# Substitutions in a nanobody against a DUF2190 family protein

The target is a bacterial DUF2190 family protein: MGRQIGEQLAGRSILRLPVAKGTKLVDGDIVALNAEGYAVQASKAADLVAAGAAQEHADNTAGENGDCYVRVQRGVFVLKNEGDIKETDLLKPCYFAGPDSVTLTADGSSVAGKVFAVEGDVVAVDMF

The starting nanobody, numbered sequentially along its chain: EVQLVESGGGLVQAGGSLRLSCVASGINIDKHILAWYRQPPGNERDWVATIAGKLILYADSVKGRFTVSRDNAKNTLYLQMNSLEPEDTATYYCWDQDSKIWGQGTLVTVSS

Backbone model:
């Protein structure tokens, strides 16, 4: 029953992204690019471009935009379900509801990825 | 304090099996998103598998050979590795997504 519904495609793409000023990223954080093209932690905010998961800590809290970089893995990631994503929503876009959660509601947010699998309180989100 | 402690690694011949354990403290693994990762010598860390409730996802390279399970009474995550290949040689880590805590790792070496 808990069988994976899809396959991970070419899932080893790692990006080296410049980090936004004032930003601290922790290994495993979901990362997005802001409107200026700098990495930030994912959140419910407009104009983000989902990138993937941070592969290391990166601390730019005292720096300017791009003063450090973070390695980010593209792939499929499990995030928390706000409760509105159903199995019938497979392959639909979903949107950030917080740094580790997703919803179908686009208002005030950005695309996190596509729904890859749904299991109650969690969603596998395709961020390739 | 969240702690994850892996064990069960070692040297095994190709075609063999190993079962890794990750004992958790400070969290209830039944309620958390947990994963296995591995880092081959000199290479980037690779995702192996994720378990979240009844959802279990595997990397293509291990699908059909590796099985993740939990024992909630022992608060322990397992990785059963069968049909091991030299390419499976790596340090294996368990990771708790909710707390962002990594275990210290256990080395698996698969000889040909």
């Amino acid at each position: 029953m808990g069988r994976q519904i899809g396959e991970q495609l070419a899932g080893r793409s790692i990006l080296r992204l410049p980090v936004a000023k004032g930003t601290k990223l922790v290994d495993g954080d979901i990362v997005a690019l802001n409107a200026e093209g700098y990495a930030v932690q994912a959140s419910k905010a407009a104009d983000l471009v989902a990138a993937g998961a941070a592969q290391e800590h990166a601390d730019n809290t005292a720096g300017e935009n791009g003063d450090c970089y973070v390695r980010v893995q593209r792939g499929v990631f499990v995030l928390k379900n706000e409760g509105d994503i159903k199995e019938t929503d497979l392959l639909k876009p979903c949107y950030f509801a917080g740094p580790d959660s997703v919803t179908l509601t686009a208002d005030g947010s950005s695309v996190a990825g596509k729904v890859f699998a749904v299991e109650g309180d969690v969603v596998a989100v395709d961020m390739f | 304090e969240v702690q994850l402690v892996e064990s069960g690694g070692g040297l095994v011949q190709a075609g063999g099996s190993l079962r890794l354990s990750c004992v958790a403290s400070g969290i209830n693994i039944d309620k958390h998103i947990l994963a296995w990762y591995r880092q081959p010598p000199g290479n980037e860390r690779d995702w192996v598998a994720t378990i979240a409730g009844k959802l279990i996802l595997y990397a293509d390279s291990v699908k059909g050979r590796f099985t993740v399970s939990r024992d909630n009474a022992k608060n322990t995550l397992y990785l059963q590795m069968n049909s091991l290949e030299p390419e499976d040689t790596a340090t294996y880590y368990c990771w708790d997504q909710d707390s962002k805590i990594w275990g210290q790792g256990t080395l698996v070496t698969v000889s040909s």

All structures and substitution effects here are computed predictions, not measurements.

## L55N, L57M and A59S

How would L55N, L57M and A59S change the binder's engagement with the target?

Prediction: They strengthen it, and this mutant becomes the working design. In CDR2, Leu57 only grazes the target, whereas Met57 lies against its Ala117 to Glu119 and Val122 to Ala124, a largely nonpolar patch that may suit a flexible hydrophobe. Asn55 keeps leucine's contact with target Glu119 but leaves Val78 and Val122; position 59 makes no lasting contact. The binder shifts, bringing its Trp47 onto target Val78 and its Ile33 onto target Lys80. No substitution can be credited alone.

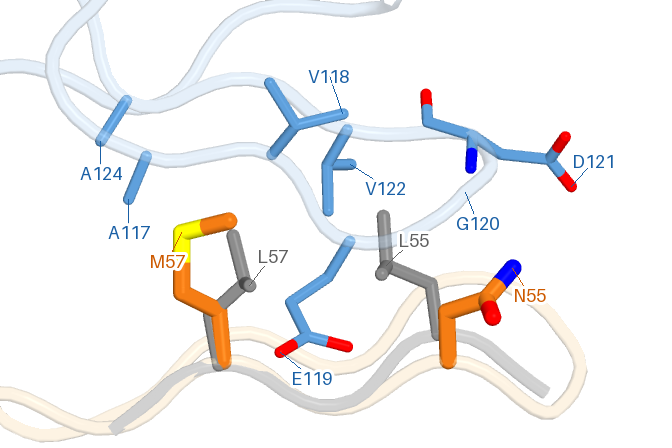
L57M and L55N near target Ala117 to Val122 and Ala124, with old side chains gray, new ones orange and target residues blue. Dashes in these pictures mark polar contacts in a single prediction; some don't hold up in repeat predictions, and the text doesn't count them.

## N28T and G53K

Is binding preserved with N28T and G53K?

Prediction: Preserved and improved, so both carry forward. Position 28 in CDR1 stays out of the interface. Unlike glycine, Lys53 makes a backbone hydrogen bond to target Asp121, which binder Asn55 now also bonds to. Replacing glycine may steady CDR2.

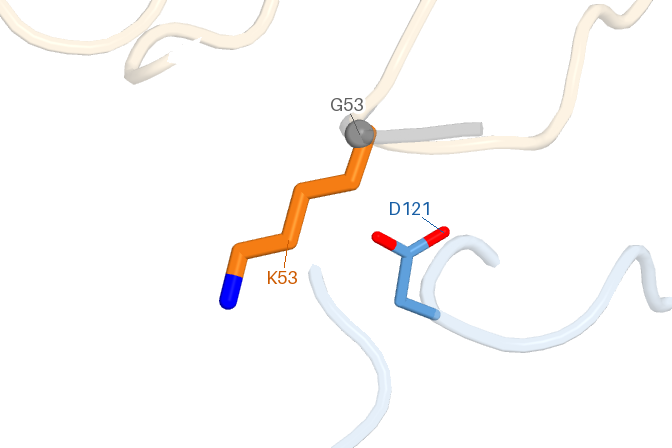
G53K beside target Asp121.

## N55R

Is N55R tolerated without loss of affinity?

Prediction: No, much affinity is lost. Arginine adds a salt bridge to target Glu119 but gives up asparagine's hydrogen bond to Asp121. A compact polar fit seems to matter more here than charge pairing.

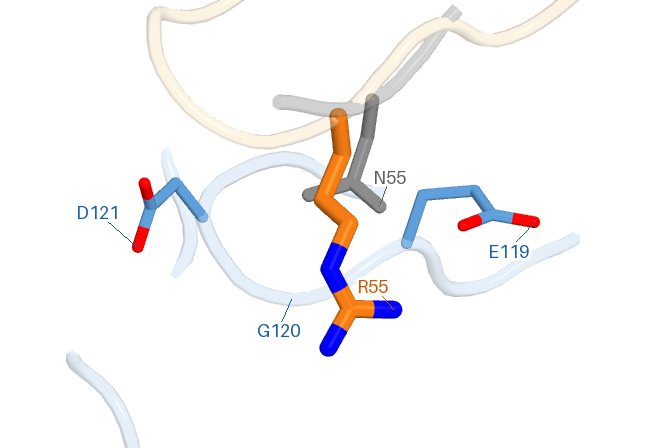
N55R beside target Glu119, Gly120 and Asp121.

## N55K and Q97D

In which direction do N55K and Q97D shift affinity?

Prediction: Sharply downward. They replace Asn55, bonded to target Asp121, and CDR3's Gln97, bonded to the backbone of target Val78. The mutant cannot be placed reliably, so its new contacts are unknown.

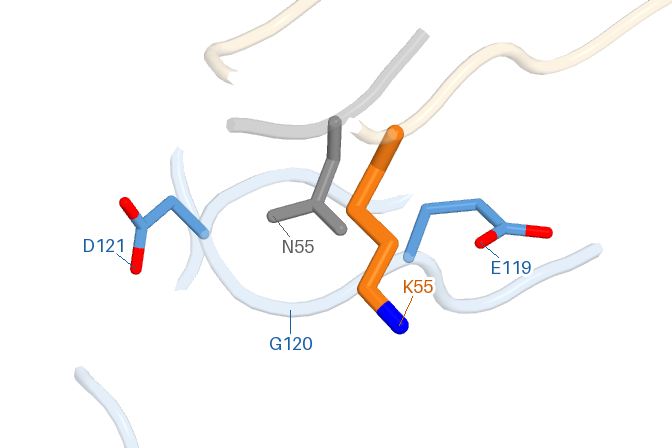
N55K near target Glu119, Gly120 and Asp121.

## K53L, W95H and Q97H

How do K53L, W95H and Q97H change binding?

Prediction: They erode it severely, leaving no dependable pose. Trp95 rests on target Gly28, where a smaller ring may cover the backbone poorly. The hydrogen bonds from binder Lys53 and Gln97 are also at stake.

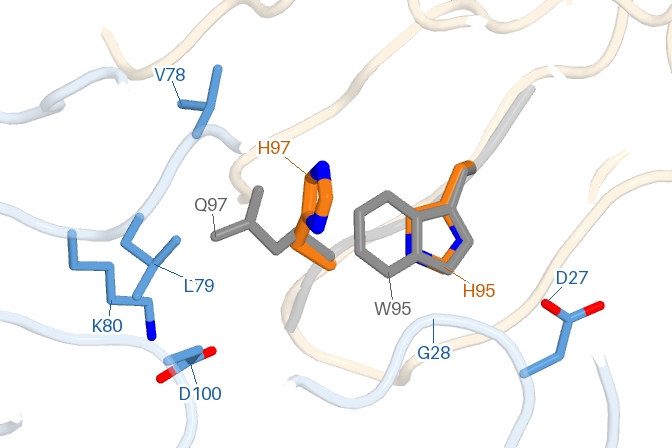
W95H and Q97H overlaid on the earlier pose, near target Gly28 and Val78.

## Q97M and K100M

How would Q97M and K100M change engagement?

Prediction: They weaken it greatly, and placement becomes uncertain. Methionine cannot reproduce Gln97's hydrogen bond or Lys100's salt bridge to target Asp29, suggesting that CDR3 needs polar ends on these side chains.

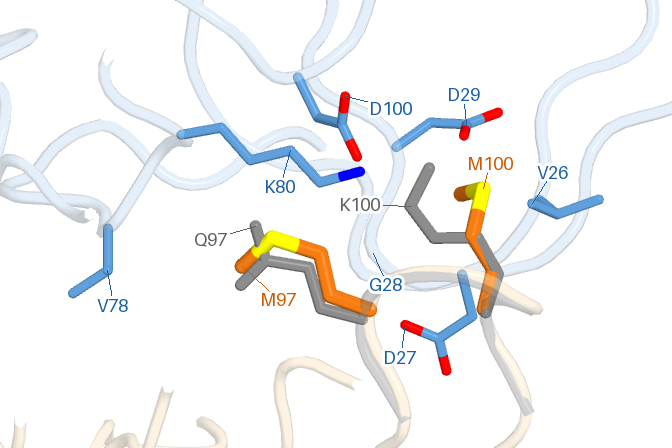
Q97M and K100M overlaid on the earlier pose, near target Asp29 and Val78.

## W95F, D98L and K100S

Is binding preserved with W95F, D98L and K100S?

Prediction: No, it is much reduced, with no clear docking. The ring over target Gly28 shrinks, and the charges that pair with target Lys80 and Asp29 disappear. Any of these CDR3 losses could contribute.

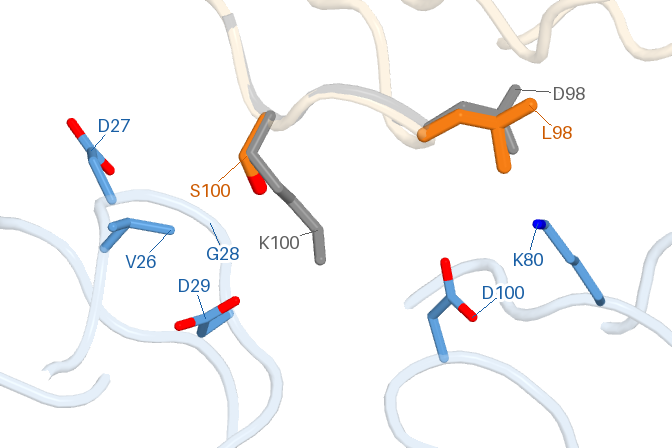
D98L and K100S overlaid on the earlier pose, near target Lys80 and Asp29.

## M57E

Is M57E tolerated without loss of affinity?

Prediction: No, the loss is large, and the binder finds no settled position. Met57 covers target Ala117, Val122 and Ala124, alongside Glu119. Glutamate would probably bury a negative charge next to another.

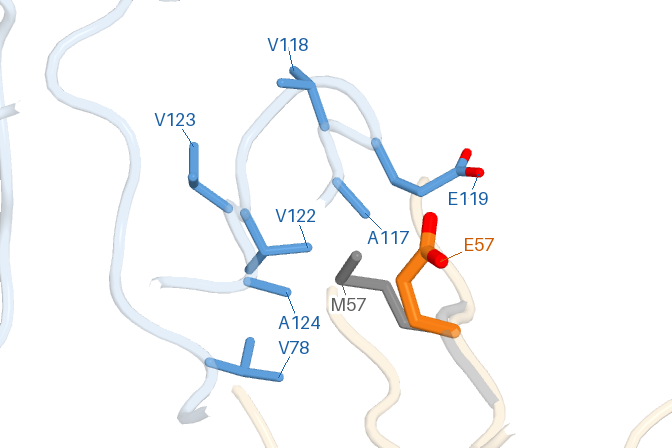
M57E overlaid on the earlier pose, near target Ala117, Glu119 and Val122.

## T50N and D98Y

Which way do T50N and D98Y move affinity?

Prediction: Steeply downward. Thr50 in CDR2 sits against target Val78, and Asp98 pairs with target Lys80. Asparagine lacks threonine's methyl group and tyrosine lacks the charge, but without a trustworthy pose these remain possible causes.

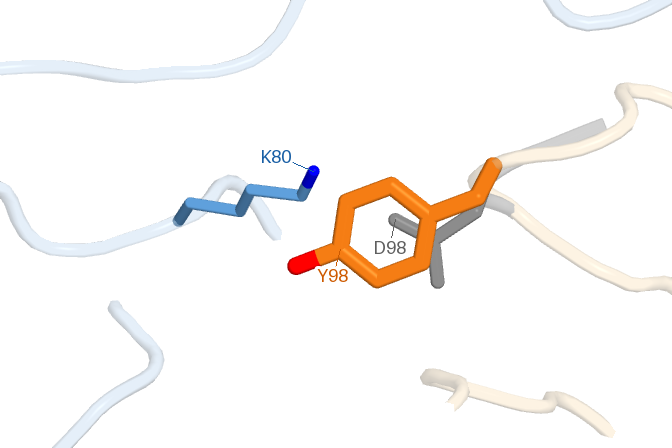
D98Y overlaid on the earlier pose, near target Lys80.

## T50M and M57L

Briefly, what do T50M and M57L do to binding?

Prediction: They erode it badly, and the arrangement is unresolved. Met50 may crowd target Val78, while branched leucine may miss the patch around target Val122 that Met57 reaches. Hydrophobicity alone appears insufficient.

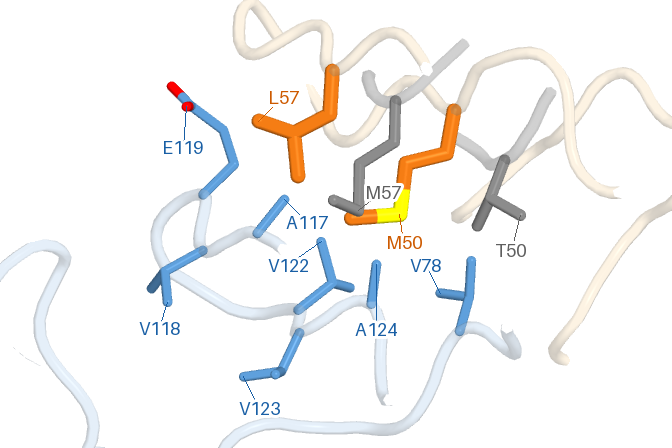
T50M and M57L near target Val78, Val122 and Ala124.

## T50N, I56Y and K100P

How would T50N, I56Y and K100P change engagement?

Prediction: They weaken it greatly, with no reliable complex. Ile56 only brushes target Glu119, but Thr50 contacts target Val78 and Lys100 pairs with target Asp29. Proline removes that charge and may distort CDR3.

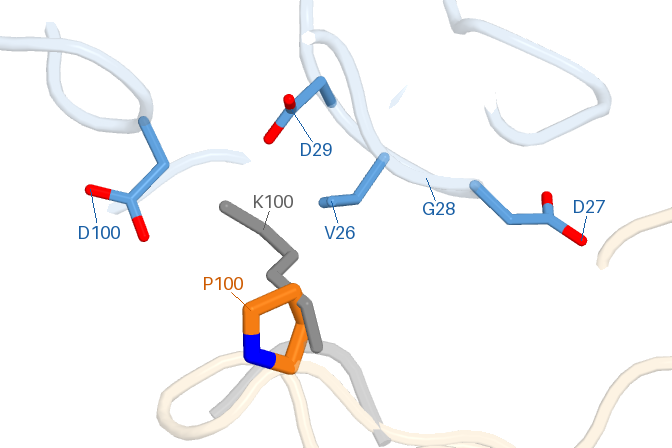
K100P overlaid on the earlier pose, near target Val26 to Asp29.

## I33V and D98G

Does binding survive I33V and D98G?

Prediction: It is much reduced, and the pose is doubtful. Ile33 in CDR1 leans on target Lys80 while binder Asp98 pairs with its charge. Trimming both probably leaves that lysine poorly held.

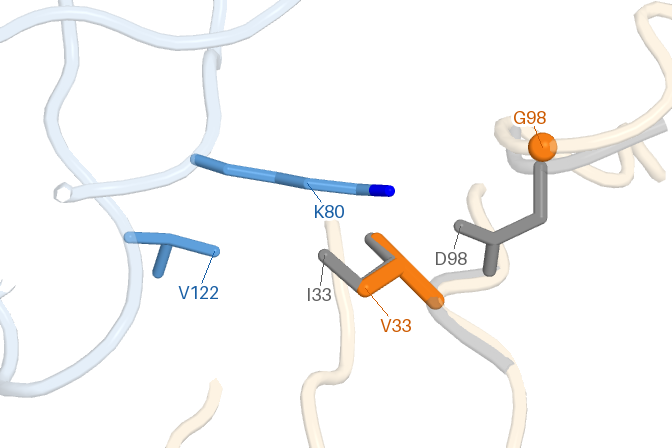
I33V and D98G overlaid on the earlier pose, near target Lys80 and Val122.

## K100R

Is K100R tolerated without loss of affinity?

Prediction: Yes, and affinity even improves, so Arg100 joins the working design. It keeps the contact with target Val26 and the salt bridge to Asp29, though it leaves Gly28. Binder Gln97 switches its hydrogen bond from the target's Val78 backbone to the target's Asp100. Arginine's broad charged group may fit this acidic region better.

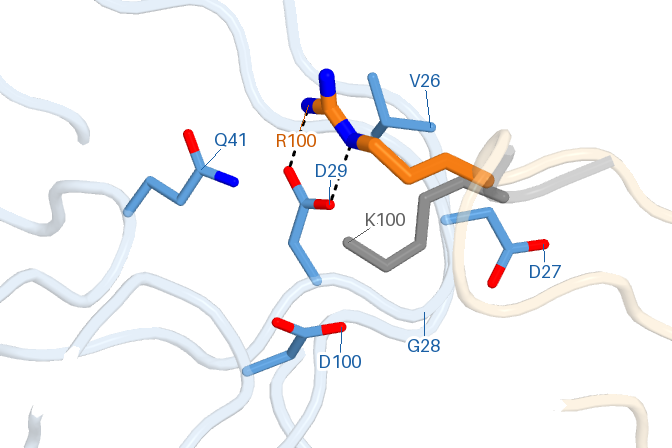
K100R near target Val26, Asp29 and Asp100.

## N55L

In which direction does N55L shift affinity?

Prediction: Far downward. Leucine still touches target Glu119 but loses asparagine's hydrogen bond to the Asp121 backbone. The binder moves: its Lys53 trades a backbone bond to target Asp121 for a salt bridge, and its Trp47 leaves target Val78. Asn55 apparently helps position CDR2.

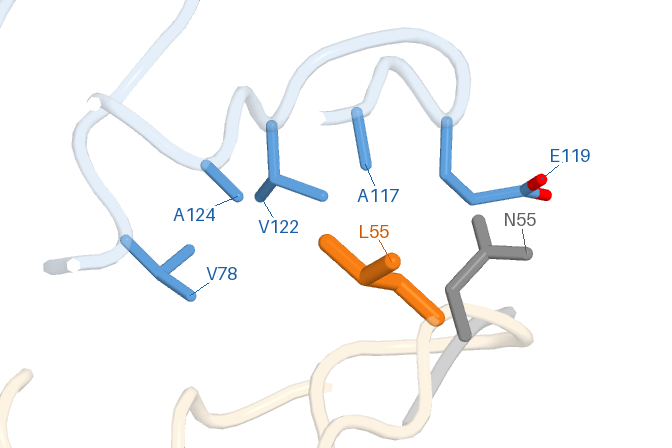
N55L near target Ala117, Glu119 and Val122, with the old binder overlaid on the new pose.

## T50Q and D98Q

In short, how do T50Q and D98Q change binding?

Prediction: They erode it heavily, and no convincing pose emerges. Glutamine may be too long and polar for Thr50's place against target Val78, and it cannot replace Asp98's salt bridge to target Lys80.

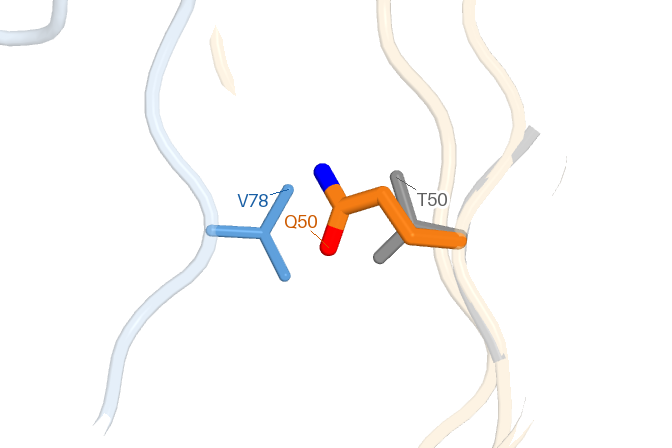
T50Q overlaid on the earlier pose, near target Val78.

## N55L and M57I

How would N55L and M57I change engagement?

Prediction: They weaken it greatly. The binder shifts, and Leu55 lacks the bond to target Asp121. Ile57 meets target Val76 and Phe116, keeping only Ala124 of methionine's partners. Since N55L alone is so costly, isoleucine's share is unclear.

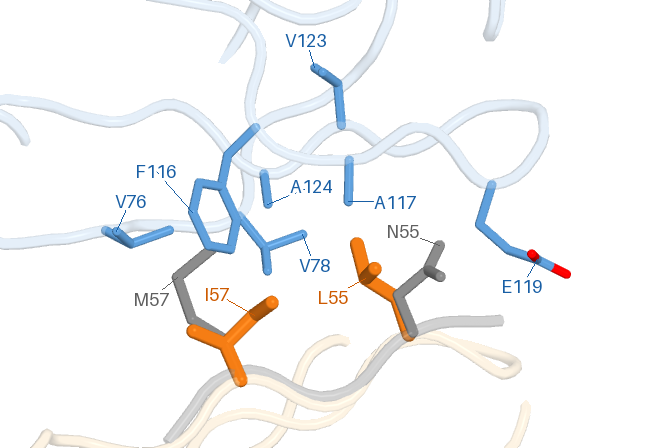
N55L and M57I near target Val76, Phe116 and Glu119, with the old binder overlaid on the new pose.

## M57D

Is binding preserved with M57D?

Prediction: No, it is greatly reduced, and placement is unreliable. Aspartate is too short to copy methionine's spread over target Ala117, Val118 and Val122 and, like glutamate, probably repels target Glu119.

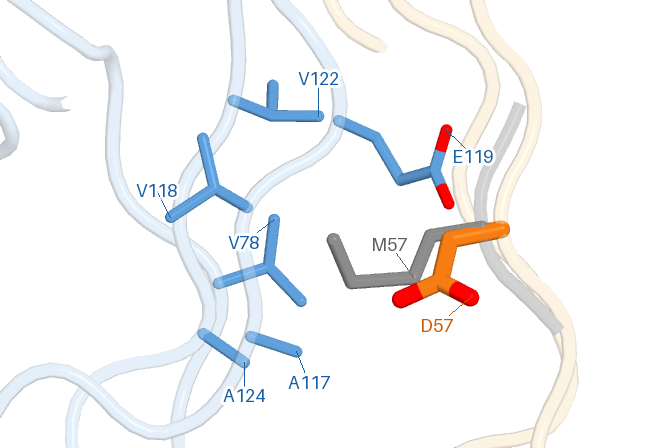
M57D overlaid on the earlier pose, near target Ala117, Glu119 and Val122.

## N55T and I56K

Are N55T and I56K tolerated without loss of affinity?

Prediction: No, affinity falls, though less than with N55L. Thr55 hydrogen bonds to target Asp121 and the Glu119 backbone, perhaps partly standing in for asparagine. Lys56 loses isoleucine's faint contact with target Glu119, and binder Met57 leaves target Ala117. The contacts do not reveal which substitution is responsible.

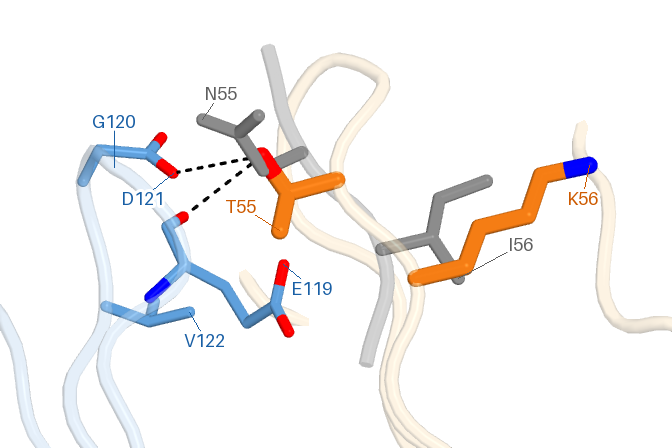
N55T and I56K near target Glu119 to Val122.

## What this target wants from a binder

The best design carries N28T, G53K, L55N, L57M, A59S and K100R, and is predicted to bind far better than the start, with a confidently modelled interface: EVQLVESGGGLVQAGGSLRLSCVASGITIDKHILAWYRQPPGNERDWVATIAKKNIMYSDSVKGRFTVSRDNAKNTLYLQMNSLEPEDTATYYCWDQDSRIWGQGTLVTVSS

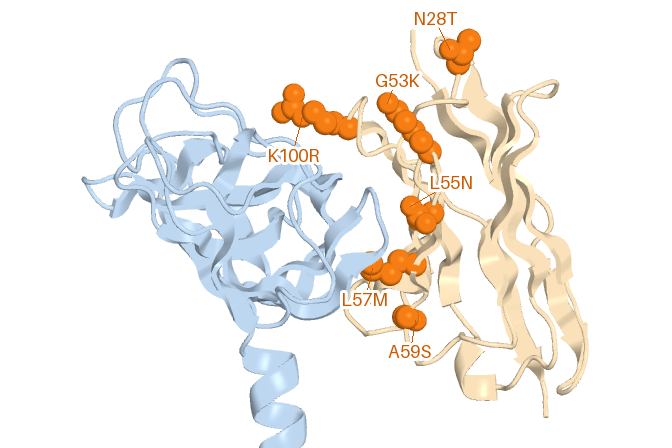
The final complex, with the target pale blue, the binder pale orange and side chains that differ from the start as orange spheres.

In CDR2, the predictions favor a flexible hydrophobe, Met57, across the target strands bearing Ala117 and Val122, and a compact hydrogen bonder, Asn55, at target Asp121, supported by backbone bonds from binder Lys53 and Lys54. Small Thr50 and framework Trp47 cover target Val78.

In CDR3, they favor matched charges: Arg100 against target Asp29 and Asp98 against target Lys80, with polar Gln97 at target Asp100 and broad Trp95 over target Gly28. Support for binder positions 50, 95, 97 and 98 comes only from combined substitutions. Framework Arg45 and Trp102 hold target Asp27 but are untested.

The predictions argue against acids at binder position 57, leucine or long basic side chains at 55, and stripping CDR3 of its charges.